The target was a bacterial Xcc1710-like domain-containing protein, possibly a single domain of a longer chain. Its binding site spanned helix, loop and strand, mixing hydrophobic side chains with charged residues and accessible backbone groups.

Target sequence: MKLNLDVNPNLNLVTGYGADHLMINKVRHDGNLLVTSDRIVTGWAQGGFDALRPEDFEAVRALAVEIVIIGTGARQRFPRPQIMRPLIDARIGFEVMDFAAACRTYNILASEGRSVAAALLFDPA

The starting design was a 72-residue minibinder: MTREERVEAFRRIMEDALEEMERDGLSKESKLFYFEPMKGNARYYRAKYGPEVAREMLEVLRELLREVEESQ

All structures and outcomes here were computed predictions, and none was measured in a laboratory.

On the binder's first helix, Phe10, Ile13 and Met14 gathered around target Phe78, Ala17 and Met21 met target Pro81, and Glu20 formed a salt bridge with target Arg80. In the following loop, Leu26 lay against target Arg85. On the binder's second helix, Phe33 and Tyr34 covered the area around target Ile88, while Tyr44 and Lys48 engaged target Asp98. Each design below was made from, and compared with, the best binder so far, called the parent sequence. Mutations always refer to the binder.

Glu20Gly + Leu26Tyr was predicted to bind more weakly than the parent sequence. Glycine gave up the salt bridge to target Arg80, the contact with Pro81 and a hydrogen bond to the Gln82 backbone. Tyr26 stayed against target Arg85 and added hydrogen bonds to the backbone of Pro81 and Gln82, but these apparently did not make up the loss.

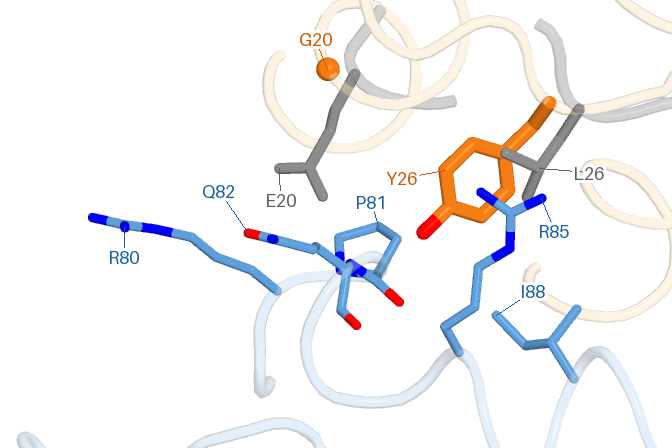
Glu20Gly + Leu26Tyr near target Arg80, Pro81, Gln82 and Arg85, with old side chains in gray, new ones in orange and target residues in blue. The close-ups each come from a single predicted structure, whose polar contacts are dashed; a bond that most other predictions lack is treated as absent in the text.

With Ser27Trp + Glu29Trp, predicted affinity fell sharply. Both original residues had only grazed target Arg91, and the mutated binder could not be placed reliably on the target. Since little direct contact was at stake, the bulky rings may have crowded the interface or disturbed the turn into the second helix.

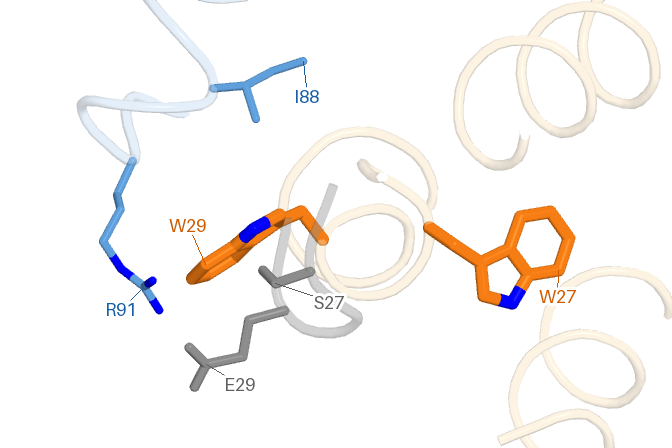
Ser27Trp + Glu29Trp beside target Ile88 and Arg91.

Glu20Leu + Leu26Gly was predicted to destabilize the complex greatly. Leu20 still touched target Arg80 but could neither pair with its charge nor hydrogen-bond to Gln82. Gly26 left target Arg85 uncovered, and binder Ser30 lost its hydrogen bond to target Arg91. Either mutation could have been responsible.

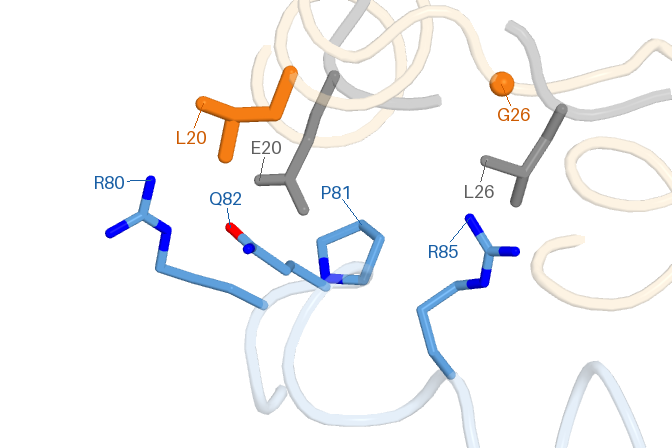
Glu20Leu + Leu26Gly with target Arg80, Pro81, Gln82 and Arg85.

Predicted affinity for Phe33Glu + Tyr34Ile was far lower. In the parent sequence, Phe33 had rested on target Ile88 and the stretch from Arg91 to Gly93, while Tyr34 contacted target Pro81, Ile88 and Phe94 and hydrogen-bonded to the Pro79 backbone. No dependable binding arrangement emerged, suggesting that a charge and a shorter, branched side chain could not replace this aromatic pair.

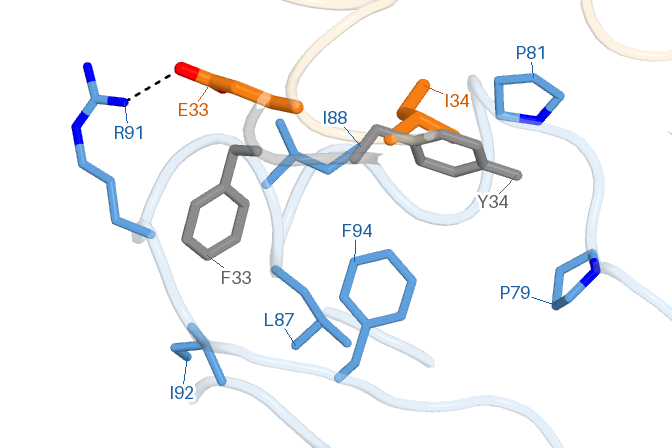
Phe33Glu + Tyr34Ile among target Pro79, Pro81, Ile88, Arg91 and Phe94.

Tyr34Gln + Tyr44Asn was expected to hurt binding badly. Besides the ring at position 34, it removed one that had lain against target Gln76, Met97 and Ala101 and hydrogen-bonded to Asp98. Amides can form hydrogen bonds but offer much less nonpolar surface, which may explain why the binder's position became uncertain.

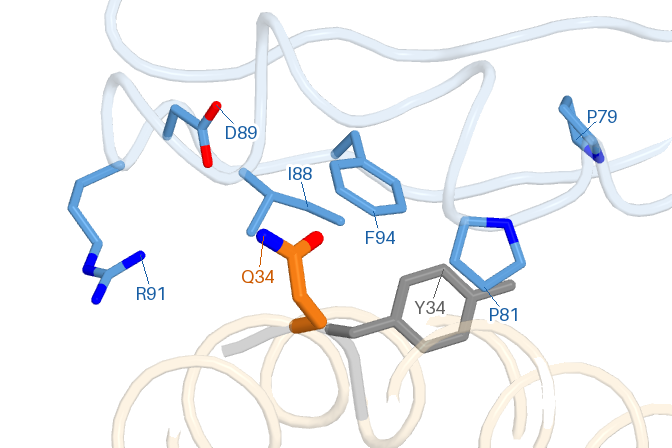
Tyr34Gln, overlaid on the parent's pose, near target Pro79, Pro81, Ile88 and Phe94.

Ala9Arg + Asn41Gly left predicted affinity about the same, and the parent sequence was retained. Arg9 brought a positive charge near target Arg75, where alanine had made no lasting contact. Asn41 had brushed target Gln76, Glu95 and Val96, whereas glycine brushed only Glu95. These changes seemed too marginal to matter.

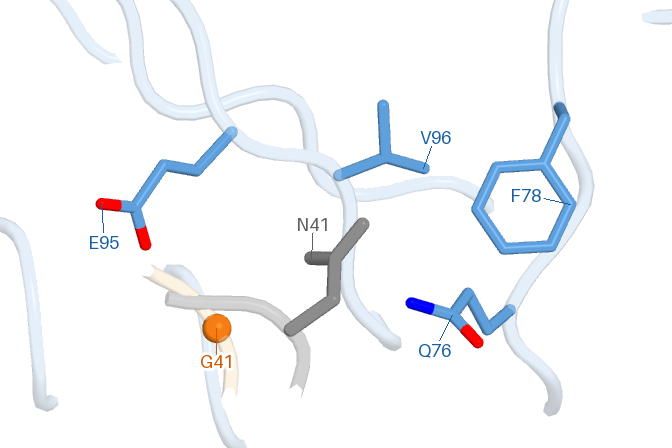
Asn41Gly with target Gln76, Phe78, Glu95 and Val96.

Glu19Ala + Tyr45Trp was predicted to bind more tightly and became the parent sequence. Tyr45 had scarcely reached target Gln76, whereas tryptophan formed a hydrogen bond with it. Position 19 had no persistent target contact before or after, although alanine generally favors a helix. Either effect could have contributed.

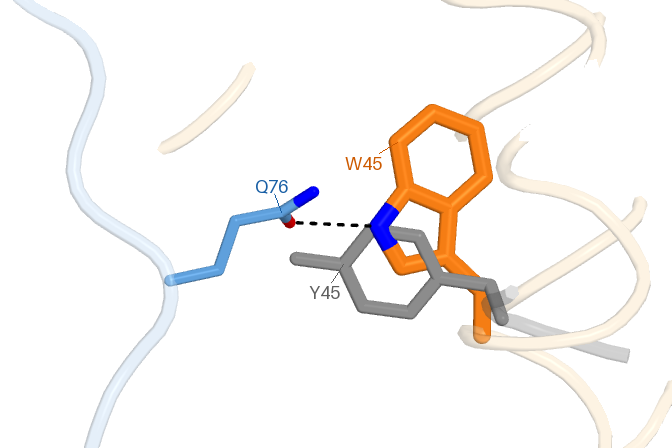
Tyr45Trp beside target Gln76.

Phe10His + Trp45Val made little difference to predicted affinity and was not kept. Binder positions 10 and 14 lost contact with target Phe78, position 45 lost its bond to target Gln76, and Glu20 sat less snugly against target Arg80. New contacts from binder Tyr34 to target Met84 and binder Pro37 to target Phe94 may have compensated. The Gln76 hydrogen bond thus appeared dispensable in this setting.

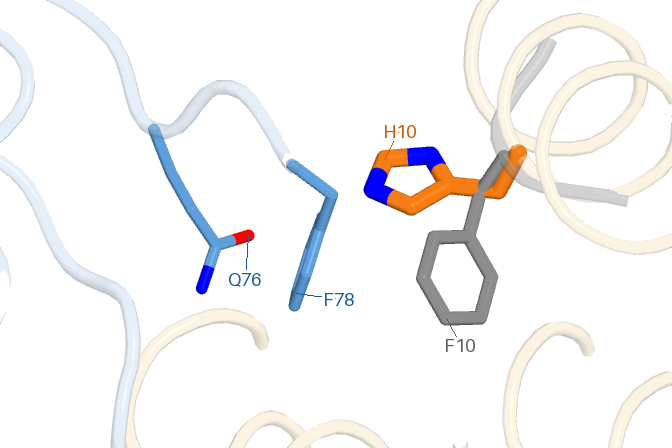
Phe10His near target Gln76 and Phe78.

With Phe10Tyr + Glu20Lys, predicted affinity fell steeply, and the binder had no well-defined placement. Lysine put a positive charge where glutamate had paired with target Arg80, making repulsion a plausible cause. The hydroxyl added to the ring facing target Phe78 could also have played a part.

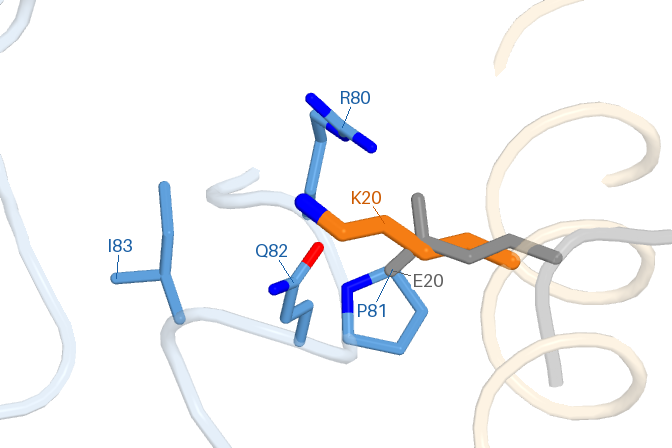
Glu20Lys, overlaid on the parent's pose, with target Arg80, Pro81 and Gln82.

Glu22Arg + Ala42Gly was predicted to stabilize the complex, and both mutations were carried forward. Neither position made sustained contact with the target in either form. Binder Glu20 lost some close packing against target Arg80 while keeping the salt bridge. The contacts did not explain the gain.

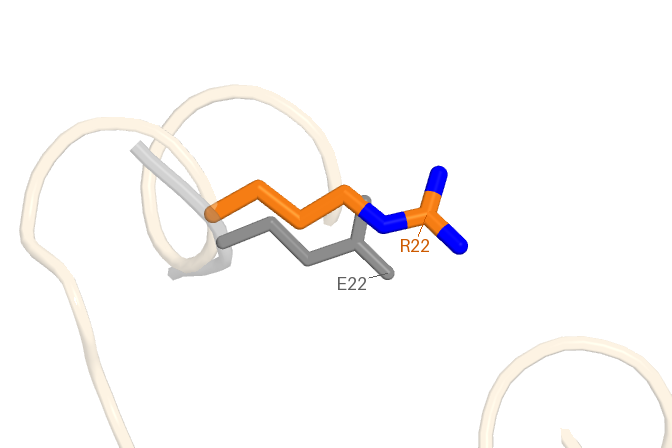
Glu22Arg, with no target residue near enough to be drawn.

Glu29Leu + Phe33Tyr was predicted to bind far more weakly. Glu29 had only skimmed target Arg91, but Phe33 had fitted against target Ile88 and residues Arg91 to Phe94. That spot may have lacked room or a partner for a hydroxyl. With no trustworthy model of the new complex, however, an effect of Leu29 remained equally open.

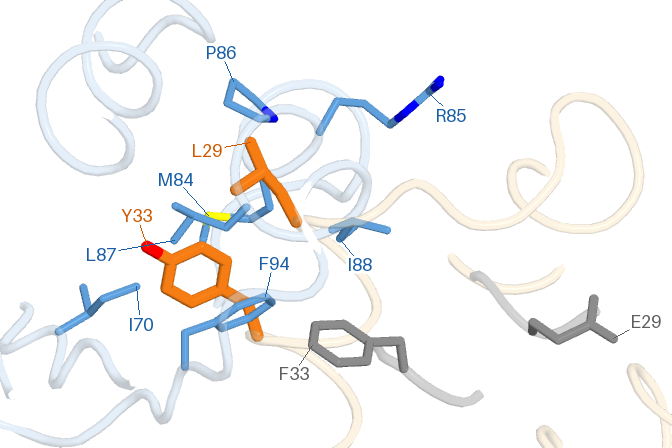
Glu29Leu + Phe33Tyr, overlaid on the parent's pose, near target Met84, Leu87, Ile88 and Phe94.

For Phe10Gln + Ala17Leu, predicted affinity was much lower. Leu17 reached target Phe78 as well as Pro81, but Gln10 hardly met Phe78 and binder Met14 lost it. Binder Glu20 regained packing against target Arg80 while losing its bond to the Gln82 backbone. Target Arg80 also acquired a salt bridge with binder Asp16 and a like-charged neighbor in binder Arg23. The larger leucine may have shifted how the first helix sat.

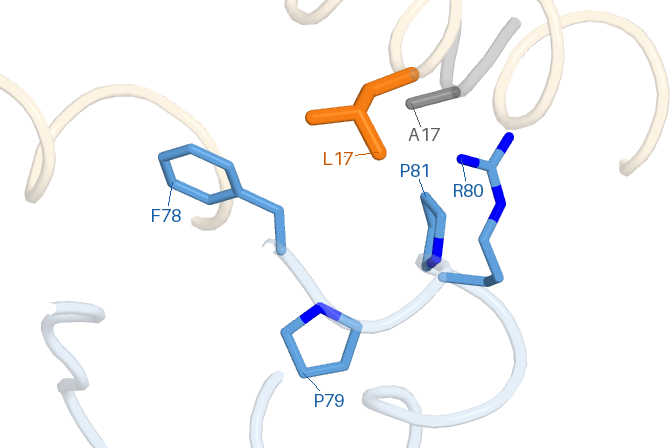
Ala17Leu with target Phe78, Pro79, Arg80 and Pro81.

Phe10Ala + Leu26Lys was predicted to destabilize the complex heavily, leaving no reliable picture of how the two proteins met. Alanine removed the ring that had rested on target Phe78, and lysine brought a positive charge to the loop position facing target Arg85. Lost packing, repulsion or both may have been to blame.

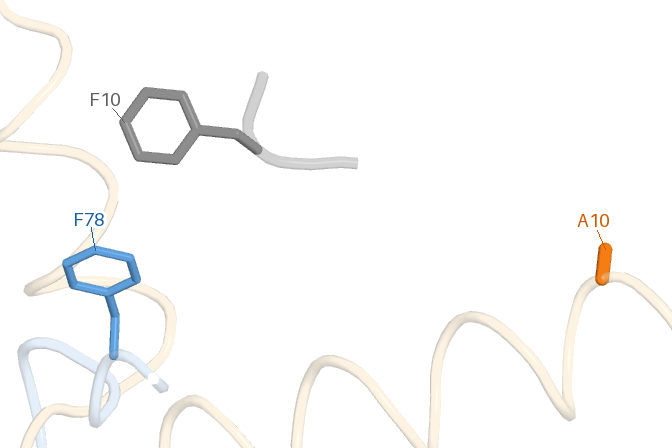
Phe10Ala, overlaid on the parent's pose, beside target Phe78.

Ala17Glu + Glu20Tyr was expected to hurt binding severely. Tyr20 lay along target Arg80, Pro81 and Gln82 without the former salt bridge or hydrogen bond, and Glu17 set a charge against the nonpolar ring of target Pro81. Binder Phe33 also lost touch with target Phe94. Covering the same surface with different chemistry was apparently not enough.

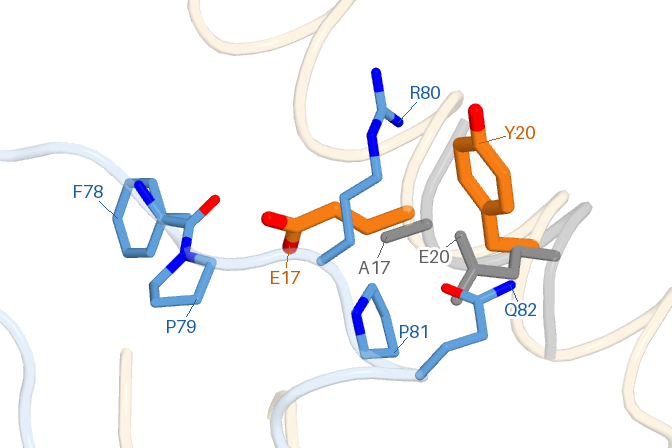
Ala17Glu + Glu20Tyr along target Phe78, Pro79, Arg80, Pro81 and Gln82.

Glu20Tyr + Tyr34Met brought a large fall in predicted affinity, and the binder's orientation could not be pinned down. The mutations removed both the acid paired with target Arg80 and the ring that had spanned target Pro81, Ile88 and Phe94. Methionine is hydrophobic, but it is flexible and has no hydroxyl to offer the target Pro79 backbone. The design may have weakened an anchor on each helix at once.

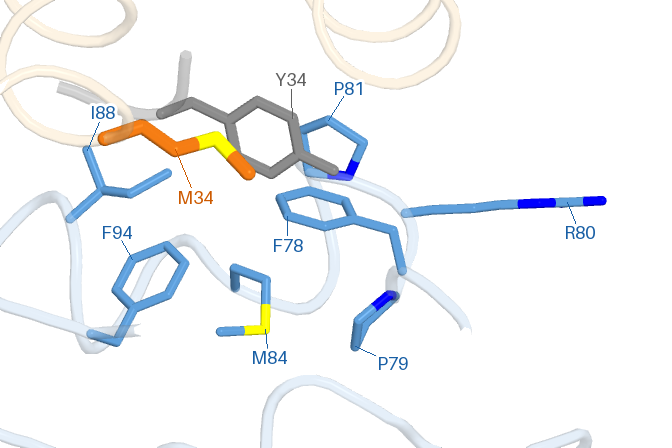
Tyr34Met among target Pro79, Pro81, Met84, Ile88 and Phe94.

With Pro37Asn, predicted affinity rose, and this design became the parent sequence. Proline, within the second helix, had only brushed target Phe94, whereas asparagine sat against target Gly93 and Phe94 and hydrogen-bonded to the Phe94 backbone. Farther along, binder Asn41 gained a bond to the target Val96 backbone, and binder Tyr44 regained contact with target Met97 and Ala101. In exchange, binder Phe33 lost target Gly93 and Phe94, and binder Tyr34 lost its bond to target Pro79. An amide suits the exposed backbone of a strand, and removing proline may also have let the helix settle along it.

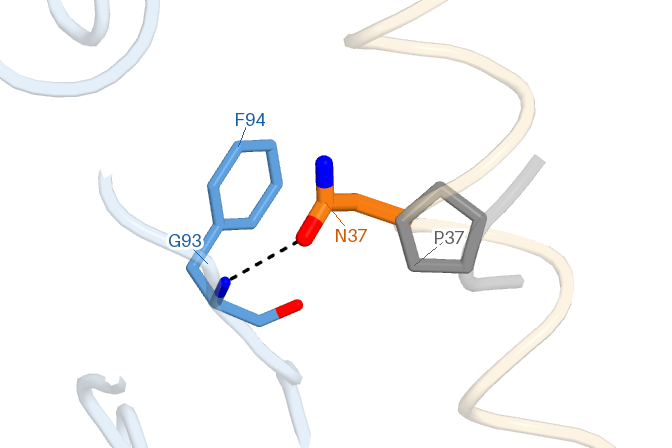
Pro37Asn beside target Gly93 and Phe94.

Glu20Asp + Asn41Leu was predicted to bind about as tightly as the parent sequence and was not adopted. The shorter aspartate kept the salt bridge to target Arg80 and the contact with Pro81, though not the bond to Gln82, suggesting that charge was the main requirement at position 20. Leu41 traded the hydrogen bond to target Val96 for packing against target Phe78 and Glu95.

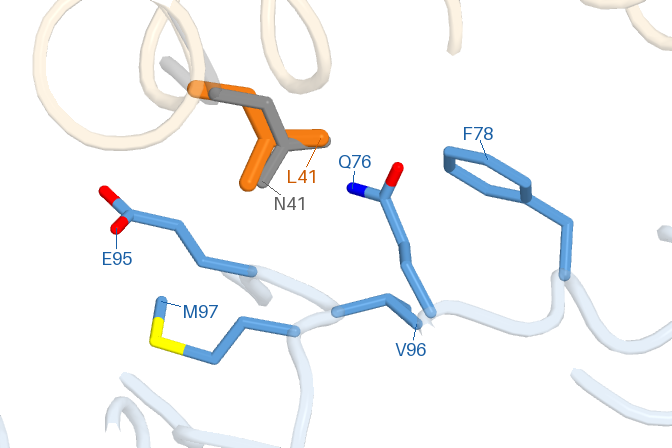
Asn41Leu with target Gln76, Phe78, Glu95, Val96 and Met97.

After Gly42Val, predicted affinity held steady, so glycine stayed. Neither residue made lasting contact with the target from this spot on the second helix. The tolerance for valine suggested that glycine itself was not essential there.

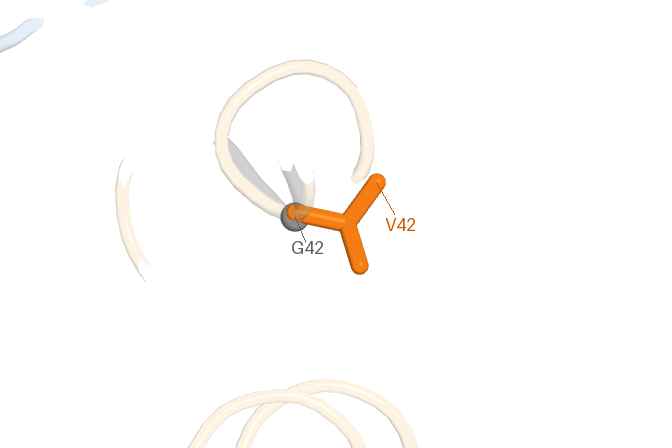
Gly42Val, with no target residue close enough to appear.

Glu29Arg was expected neither to help nor to hurt, and the parent sequence again stood. Glutamate had only grazed target Arg91, whereas arginine lay against it and brought two positive charges close together. Added contact and repulsion may have roughly cancelled.

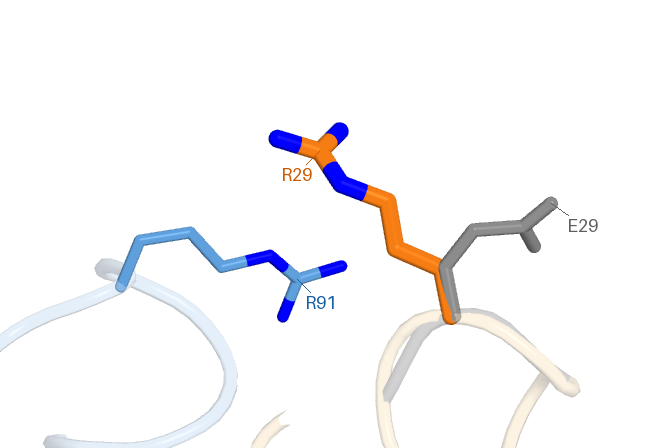
Glu29Arg beside target Arg91.

The best design overall carried Glu19Ala + Glu22Arg + Pro37Asn + Ala42Gly + Tyr45Trp. It was predicted to bind far more tightly than the starting design, and its interface was modelled with confidence.

Final sequence: MTREERVEAFRRIMEDALAEMRRDGLSKESKLFYFENMKGNGRYWRAKYGPEVAREMLEVLRELLREVEESQ

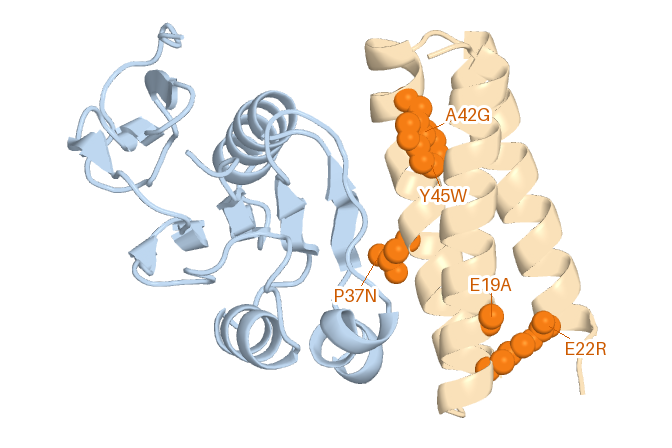
The whole final complex, with the target in pale blue, the binder in pale orange and side chains that differ from the start as orange spheres.

For this target, the predictions favored two helices that cover a nonpolar patch and pair with the charges around it. Binder Phe33 and Tyr34 supplied aromatic rings around target Ile88, while binder Phe10, Ile13, Met14 and Met38 covered target Phe78, although one design tolerated histidine at position 10. The preferred binder also had a small residue at 17 against target Pro81, an acid at 20 for target Arg80, leucine at 26 on target Arg85, and Tyr44 and Lys48 at target Asp98. Asparagine at 37, bonding to the target's strand backbone, was the one gain traced to a single mutation. Positions 41, 42 and 45 were more forgiving.

The predictions disfavored designs that removed the negative charge at 20, replaced Phe33 or Tyr34, enlarged Ala17, or put tryptophans at 27 and 29. Because those mutations all came in pairs, they are best treated as changes to avoid first, with their individual costs still uncertain.